# Binding the polar loops of a bacterial amidase

The site on this bacterial N-acetylmuramoyl-L-alanine amidase poses a mixed chemical problem. Loops rich in hydrogen-bonding groups lie alongside a tryptophan, a patch of aliphatic side chains and several arginines. A binder has to cover the nonpolar surface while finding partners for the polar groups that it shields from water.

Target sequence: MAVKIMIDAGHGGWDNGAQFEGRKEKDDTLSLALAVGRILAENGIDVEYTRTDDIYETPLKKATDANESGADYFVSIHRNSGTIPEQYIGVQTLVYNDSGVAHRMAENINSELASLGFVNIGIEERPNLVVLRRTTMPAVLVEAGFINSNKDNAIFDSQFDAVATAIADGIMQTIG

The starting design is a 79-residue minibinder: QLTEEQQVKILMRQALERGDEEKYEFDRYVLGALQGNDIYADPADEEDEEAIEQAAALGNTESLVAILRHALAKKRARQ

Structure prediction before any mutation:
């Protein structure tokens, strides 16, 4: 049977996510989630999405949709932000509990993204993230660089297809 | 590197210094959410409470502001 993955584009609709100079996180997360999912689907993975358009869904609904879908893995796509523009750079993957499959997937994704020139911040436990706490399968949340960092945006924009491939490769390395 | 709480405390101080009462009160709600305070006592709002918790845990102030405004507007419409 094909592995099923739920891909979650963070935010959406009236929830823009972080914003920087007119750039909205929700747009970056949708574009990247769809690109990652397309690569996974081309490699034989059964991909489902919490959203494929500019709509708002609560984090709880995103988690319950994943649970009801029978997904084997959950991957949420976000962008990071600091209070002060340019204060921080890098990629990070968040997990509920830093062990097992979630740890391996987070490590593989971070490593692939770092090869593109992102600083690798590492893995962090965030047990209060609803999409990680309320999902019932191995889950990660990818912070694909800081939206208020020109350096991270330069990588994200100029190497967008490579960024999507890096995340997909990290996922596929974990699944086997 | 500043924690999300430390960042919000700076914003609260800045709002207070310029006399922006609306921003100060909102940042006070943001701080409460980051500290794990339950600012909603209505069980019918579980999805909103968890959305607030997640935005706080992500340190996403703009998203947290939008979700809080939406949740408060919904709560007032019920009362």
């Amino acid at each position: 049977m094909a592995v099923k993955i739920m891909i979650d584009a963070g935010h959406g609709g009236w929830d823009n996510g972080a914003q920087f100079e007119g750039r909205k996180e929700k747009d970056d997360t949708l574009s990247l989630a769809l690109a990652v999912g397309r690569i996974l689907a081309e490699n034989g993975i059964d991909v489902e999405y919490t959203r494929t358009d500019d709509i708002y869904e609560t984090p709880l609904k995103k988690a319950t949709d994943a649970n009801e879908s029978g997904a084997d893995y959950f991957v949420s796509i976000h962008r990071n932000s600091g209070t002060i523009p340019e204060q921080y750079i890098g990629v990070q993957t968040l997990v509920y509990n830093d062990s097992g499959v979630a740890h391996r997937m987070a490590e593989n994704i971070n490593s692939e993204l770092a090869s593109l020139g992102f600083v690798n911040i590492g893995i962090e436990e965030r047990p209060n993230l609803v999409v990680l706490r309320r999902t019932t399968m191995p889950a990660v949340l990818v912070e694909a660089g800081f939206i208020n960092s020109n350096k991270d945006n330069a990588i994200f924009d100029s190497q967008f297809d490579a960024v999507a491939t890096a995340i997909a490769d990290g996922i596929m390395q974990t699944i086997g | 590197q500043l924690t999300e709480e430390q960042q919000v405390k700076i914003l609260m101080r800045q709002a207070l210094e310029r006399g922006d009462e609306e921003k100060y009160e909102f940042d006070r709600y943001v701080l409460g959410a980051l500290q794990g305070n339950d600012i909603y006592a209505d069980p019918a709002d579980e999805e909103d409470e968890e959305a607030i918790e997640q935005a706080a845990a992500l340190g996403n102030t703009e998203s947290l502001v939008a979700i809080l405004r939406h949740a408060l507007a919904k709560k007032r419409a019920r009362q």

It meets the target through its helices 3 and 4 and the loop joining them. All structures and outcomes here are computer predictions, with binding judged from a modelled interface and never measured. Each variant makes one replacement in the best design so far and is compared with that design.

## Along helix 4

The first variant, p.His70Phe, is predicted to impair binding. The binder's histidine packs against target Trp14, and so does phenylalanine. Elsewhere, binder Glu46 gains contact with target Leu60, and binder Ser63 gains hydrogen bonds to target His11 and the Gly17 backbone, while binder Ala57 loses touch with target Asn128. These shifts do not explain the decline, though the smaller, polar imidazole may simply fit better. His70 stays.

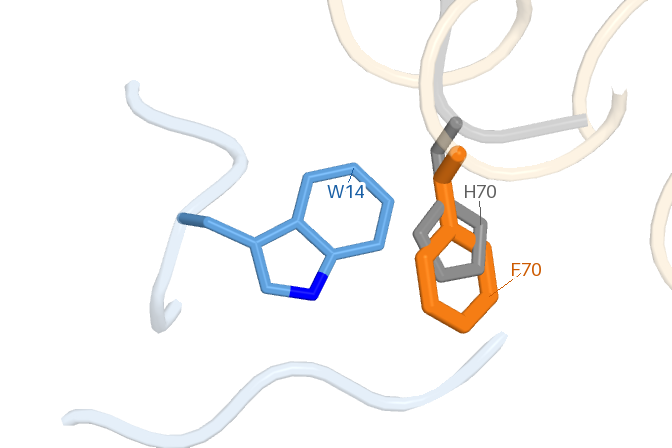
The p.His70Phe replacement beside target Trp14, with the old side chain in gray, the new one in orange and target residues in blue. Here and below, any dashes link polar atoms that lie close in one sampled model; the discussion ignores those that don't recur across predictions.

With p.Glu62Asp, predicted affinity is higher. The binder's glutamate packs against target Gln19 and hydrogen-bonds to its backbone. Aspartate keeps the backbone bond but rests against target Ala18 instead. A shorter side chain may deliver the same carboxylate with less flexibility to give up on binding. This becomes the best design so far, and Asp62 is carried forward.

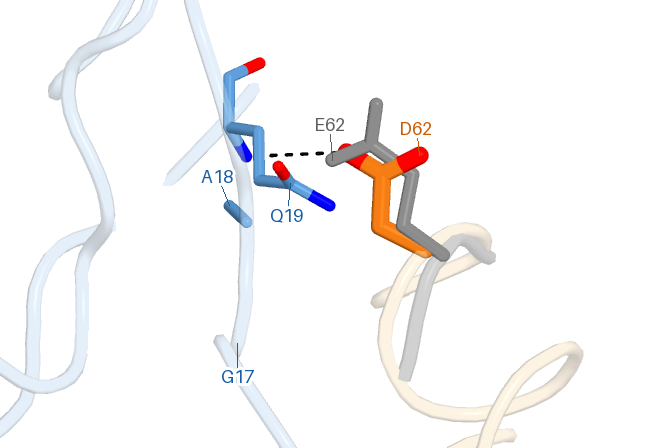
The p.Glu62Asp replacement with target Gly17, Ala18 and Gln19.

The replacement p.Arg69Gln is expected to hurt. Neither arginine nor glutamine at this helix 4 position touches the target consistently, so direct contacts offer no explanation. An effect on the binder's own structure or charge balance is possible. Arg69 is retained.

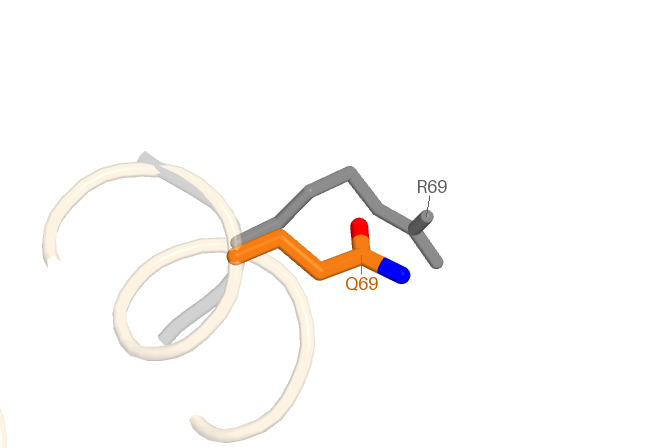
The p.Arg69Gln replacement, with no target residue close enough to be drawn.

## Helix 3 and the connecting loop

For p.Gln54Arg, the predicted effect is strongly negative. Binder Gln54, in helix 3, nestles against target Pro59, Leu129, Val130 and Val131 and hydrogen-bonds to the backbone of both valines. With arginine, the complex can no longer be modelled with confidence. A neutral amide can satisfy backbone groups within nonpolar surroundings, where a longer, positively charged side chain is probably hard to accommodate. The variant is dropped.

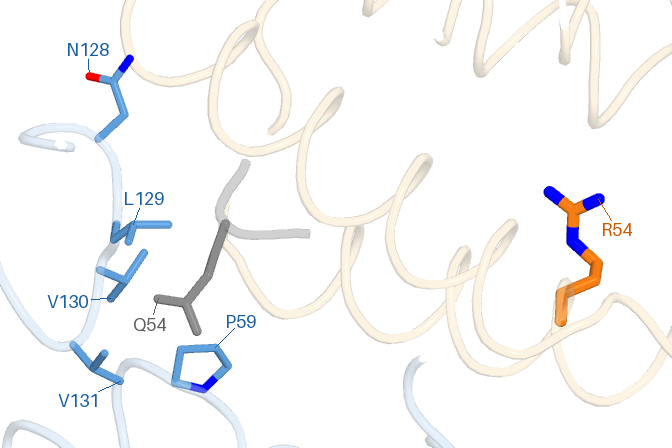
The p.Gln54Arg replacement, overlaid on the earlier design's pose, with target Pro59, Asn128, Leu129, Val130 and Val131.

Next door, p.Glu53Asn is predicted to impair binding severely. The binder's glutamate forms a salt bridge with target Arg133, whereas the asparagine variant has no reliable placement on the target. Removing negative charge near an arginine-rich surface is a plausible cause, although this comparison cannot separate charge from the particular pairing. Glu53 stays.

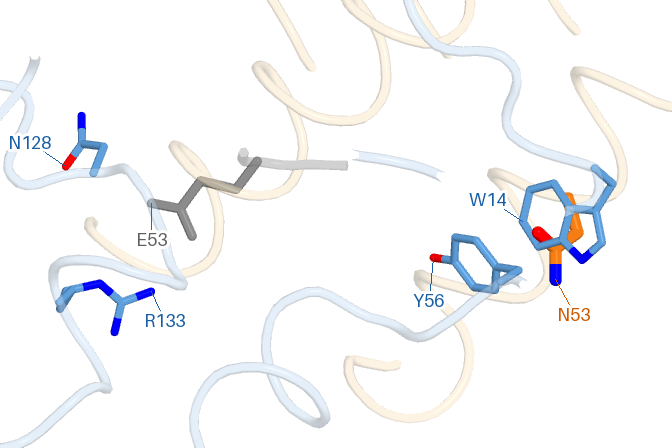
The p.Glu53Asn replacement, overlaid on the earlier design's pose, with target Trp14, Tyr56, Asn128 and Arg133.

Predicted affinity is much lower with p.Asn60Gln. From the loop between the helices, binder Asn60 hydrogen-bonds to target His11, Glu25 and the backbone of Ala18, a residue it also packs against. Glutamine leaves the binding arrangement uncertain. It offers the same amide one methylene farther out, which suggests that this network depends on exact reach. Asn60 is kept.

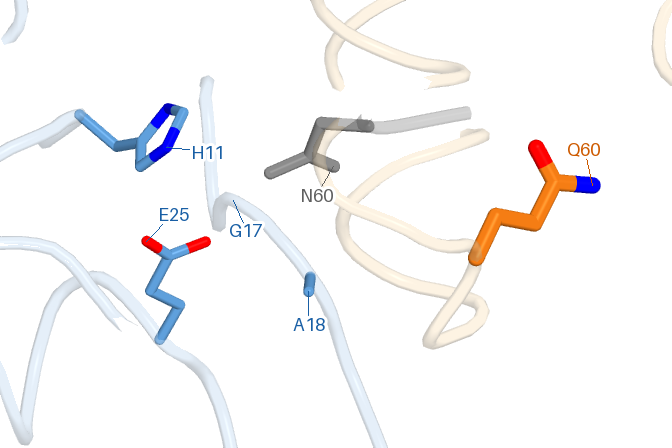
The p.Asn60Gln replacement, overlaid on the earlier design's pose, with target His11, Gly17, Ala18 and Glu25.

Back in helix 3, p.Gln54Lys is expected to hurt considerably. The glutamine's contacts with the target's aliphatic patch and valine backbones give way to a complex with no dependable geometry. Lysine is slimmer than arginine, but it too is positive and cannot accept hydrogen bonds. Together the two variants suggest that this spot suits a neutral amide better than a long cation. Gln54 remains.

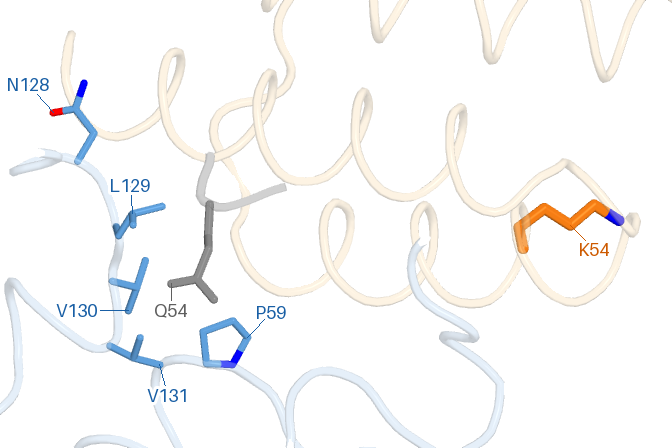
The p.Gln54Lys replacement, overlaid on the earlier design's pose, with target Pro59, Asn128, Leu129, Val130 and Val131.

## Helix 4 and the target's glycine-rich loop

The variant p.His70Arg has a strongly negative predicted effect. Binder His70 lies against target Trp14, but with arginine no convincing complex emerges. Arginine can stack on tryptophan in other settings, so its length or permanent charge may be the obstacle here. Histidine fares better than either alternative and is retained.

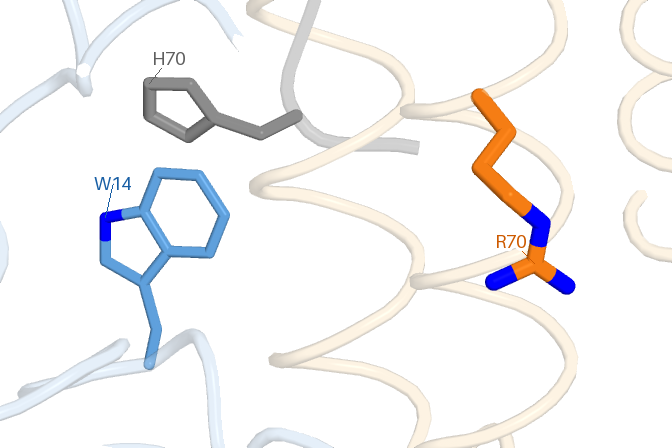
The p.His70Arg replacement, overlaid on the earlier design's pose, beside target Trp14.

With p.Ser63Lys, predicted affinity is far lower. Binder Ser63, early in helix 4, hydrogen-bonds to target Asp15, and the lysine variant cannot be positioned with any assurance. Lysine could in principle pair with that aspartate, but a space that fits serine probably has no room for so long a chain. Ser63 stays.

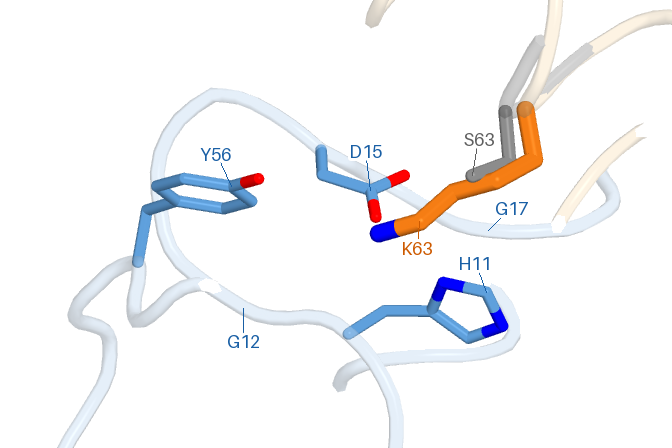
The p.Ser63Lys replacement, overlaid on the earlier design's pose, with target His11, Gly12, Asp15, Gly17 and Tyr56.

In the connecting loop, p.Asn60Asp is predicted to impair binding. The binder's aspartate packs against target Gly17 and Ala18 and keeps asparagine's hydrogen bond to the Ala18 backbone. However, it loses the bonds to target His11 and Glu25 and puts a negative charge near that glutamate. Matching asparagine's size seems to preserve the placement, while exchanging a hydrogen-bond donor for a like charge probably weakens the interaction. The variant is set aside.

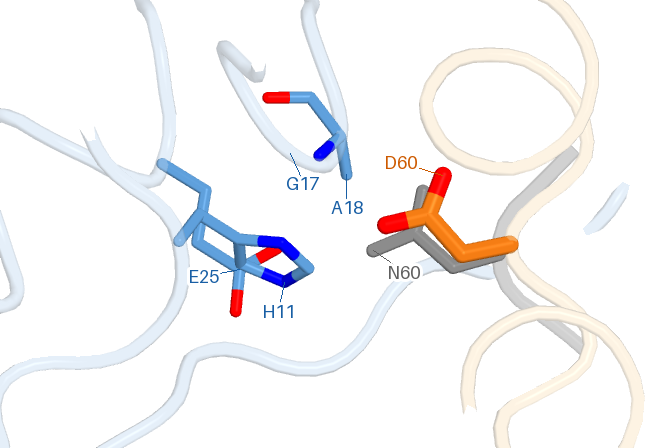
The p.Asn60Asp replacement with target His11, Gly17, Ala18 and Glu25.

The replacement p.Val65Arg is expected to help. Neither side chain at this helix 4 position makes lasting contact with the target. The new contacts appear at the binder's N-terminus, where Leu2 packs against target Thr83 and Glu4 hydrogen-bonds to its backbone. The benefit is therefore probably indirect, perhaps through a change in how the binder's helices sit together. Arg65 joins Asp62 in the best design so far.

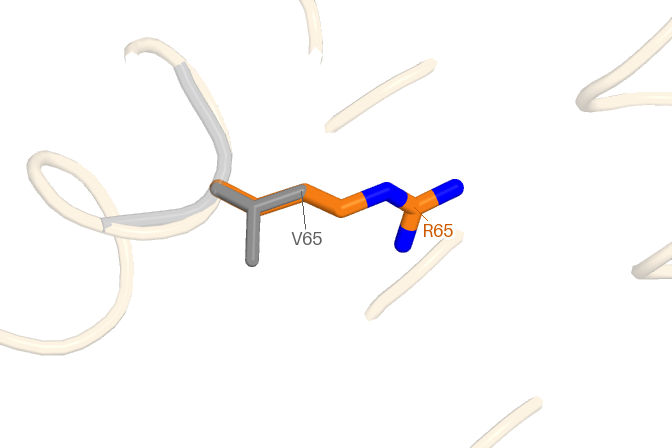
The p.Val65Arg replacement, with no target residue close enough to be drawn.

## The arginine rim and the surface around Trp14

For p.Ala57Asp, predicted affinity is essentially unchanged. Binder Ala57, in helix 3, hydrogen-bonds through its backbone to target Arg126. Aspartate keeps that bond, adds a salt bridge to the same arginine and packs against target Leu129. Meanwhile, binder Glu53 loses its salt bridge with target Arg133, so gains and losses may cancel. Ala57 stays.

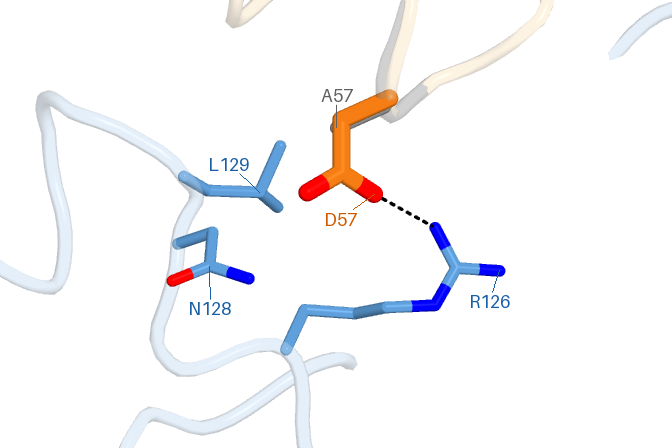
The p.Ala57Asp replacement with target Arg126, Asn128 and Leu129.

In helix 4, p.Ser63Leu is predicted to impair binding greatly. In the best design so far, the binder's serine hydrogen-bonds to target His11 and Asp15. Leucine can make neither side-chain bond, and the model finds no trustworthy fit for the variant. Since charged lysine and nonpolar leucine both fare poorly, bulk is the likeliest shared problem, perhaps along with loss of the hydroxyl. Ser63 is kept.

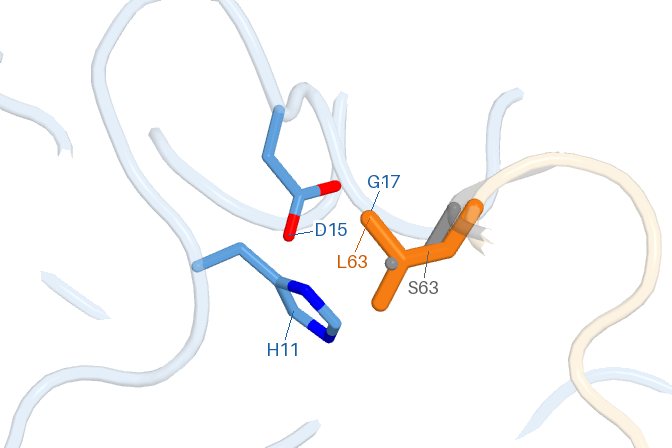
The p.Ser63Leu replacement, overlaid on the earlier design's pose, with target His11, Asp15 and Gly17.

One helical turn along, p.Ile67Arg is expected to hurt substantially. Binder Ile67 covers target Trp14 together with binder Ala66 and His70, while the arginine variant yields no well-defined complex. The replacement probably disrupts compact nonpolar packing and introduces a charge that is costly to shield from water. Ile67 remains.

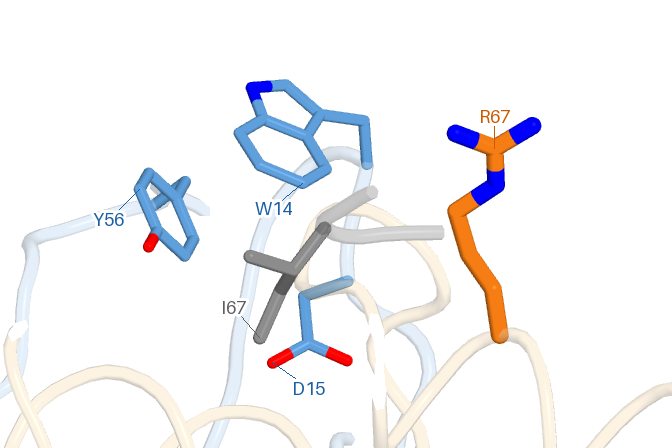
The p.Ile67Arg replacement, overlaid on the earlier design's pose, with target Trp14, Asp15 and Tyr56.

In helix 3, p.Glu53Asp has a roughly neutral predicted effect. The binder's glutamate reaches target Arg133, whereas the shorter aspartate makes no persistent target contact. The salt bridge itself thus appears dispensable. Because neutral asparagine, of similar size, fares so much worse, the negative charge may be what counts. Glu53 is retained.

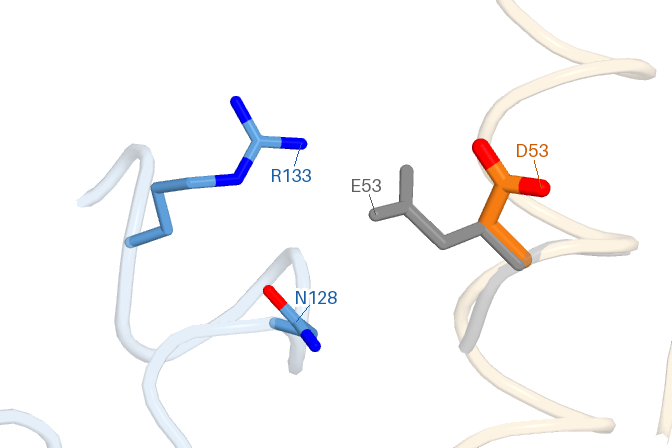
The p.Glu53Asp replacement with target Asn128 and Arg133.

## The assembled interface

The best design overall carries p.Glu62Asp and p.Val65Arg. Its interface is modelled with confidence, and its predicted affinity is much higher than that of the starting design.

Final sequence: QLTEEQQVKILMRQALERGDEEKYEFDRYVLGALQGNDIYADPADEEDEEAIEQAAALGNTDSLRAILRHALAKKRARQ

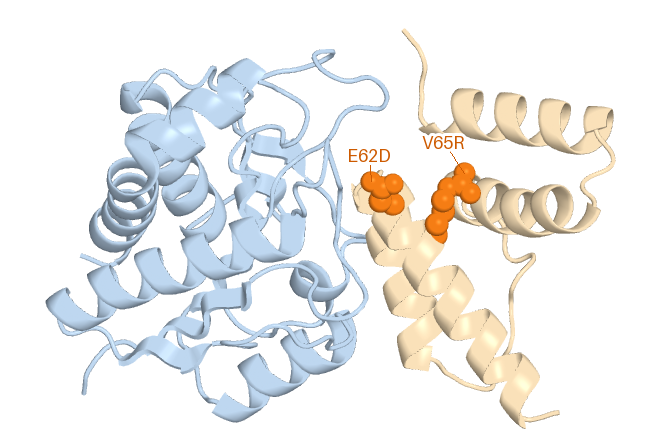
The final complex, with the target in pale blue, the binder in pale orange and the side chains that differ from the start as orange spheres.

## What this target wants

The predictions favor closely fitted, neutral polar side chains at the heart of the interface. Binder Gln54 bonds to the target's valine backbones within the aliphatic patch, Asn60 links target His11, Ala18 and Glu25, and the small Ser63 serves target His11 and Asp15. Against target Trp14, they favor nonpolar isoleucine at binder position 67 and histidine at 70.

Around the edges, they favor a short acid at binder position 62 and either acid at 53. Binder Glu46 and Glu50 also pair with the target's arginines but are untested, and an added salt bridge from position 57 brings no net predicted gain. Arginine is preferred at binder positions 65 and 69 despite making no steady contact, and the former comes with N-terminal contacts to target Thr83.

The same predictions argue against long positive side chains at binder positions 54, 63, 67 and 70, bulk at 63, phenylalanine at 70, extra length or negative charge at 60, and loss of the negative charge at 53.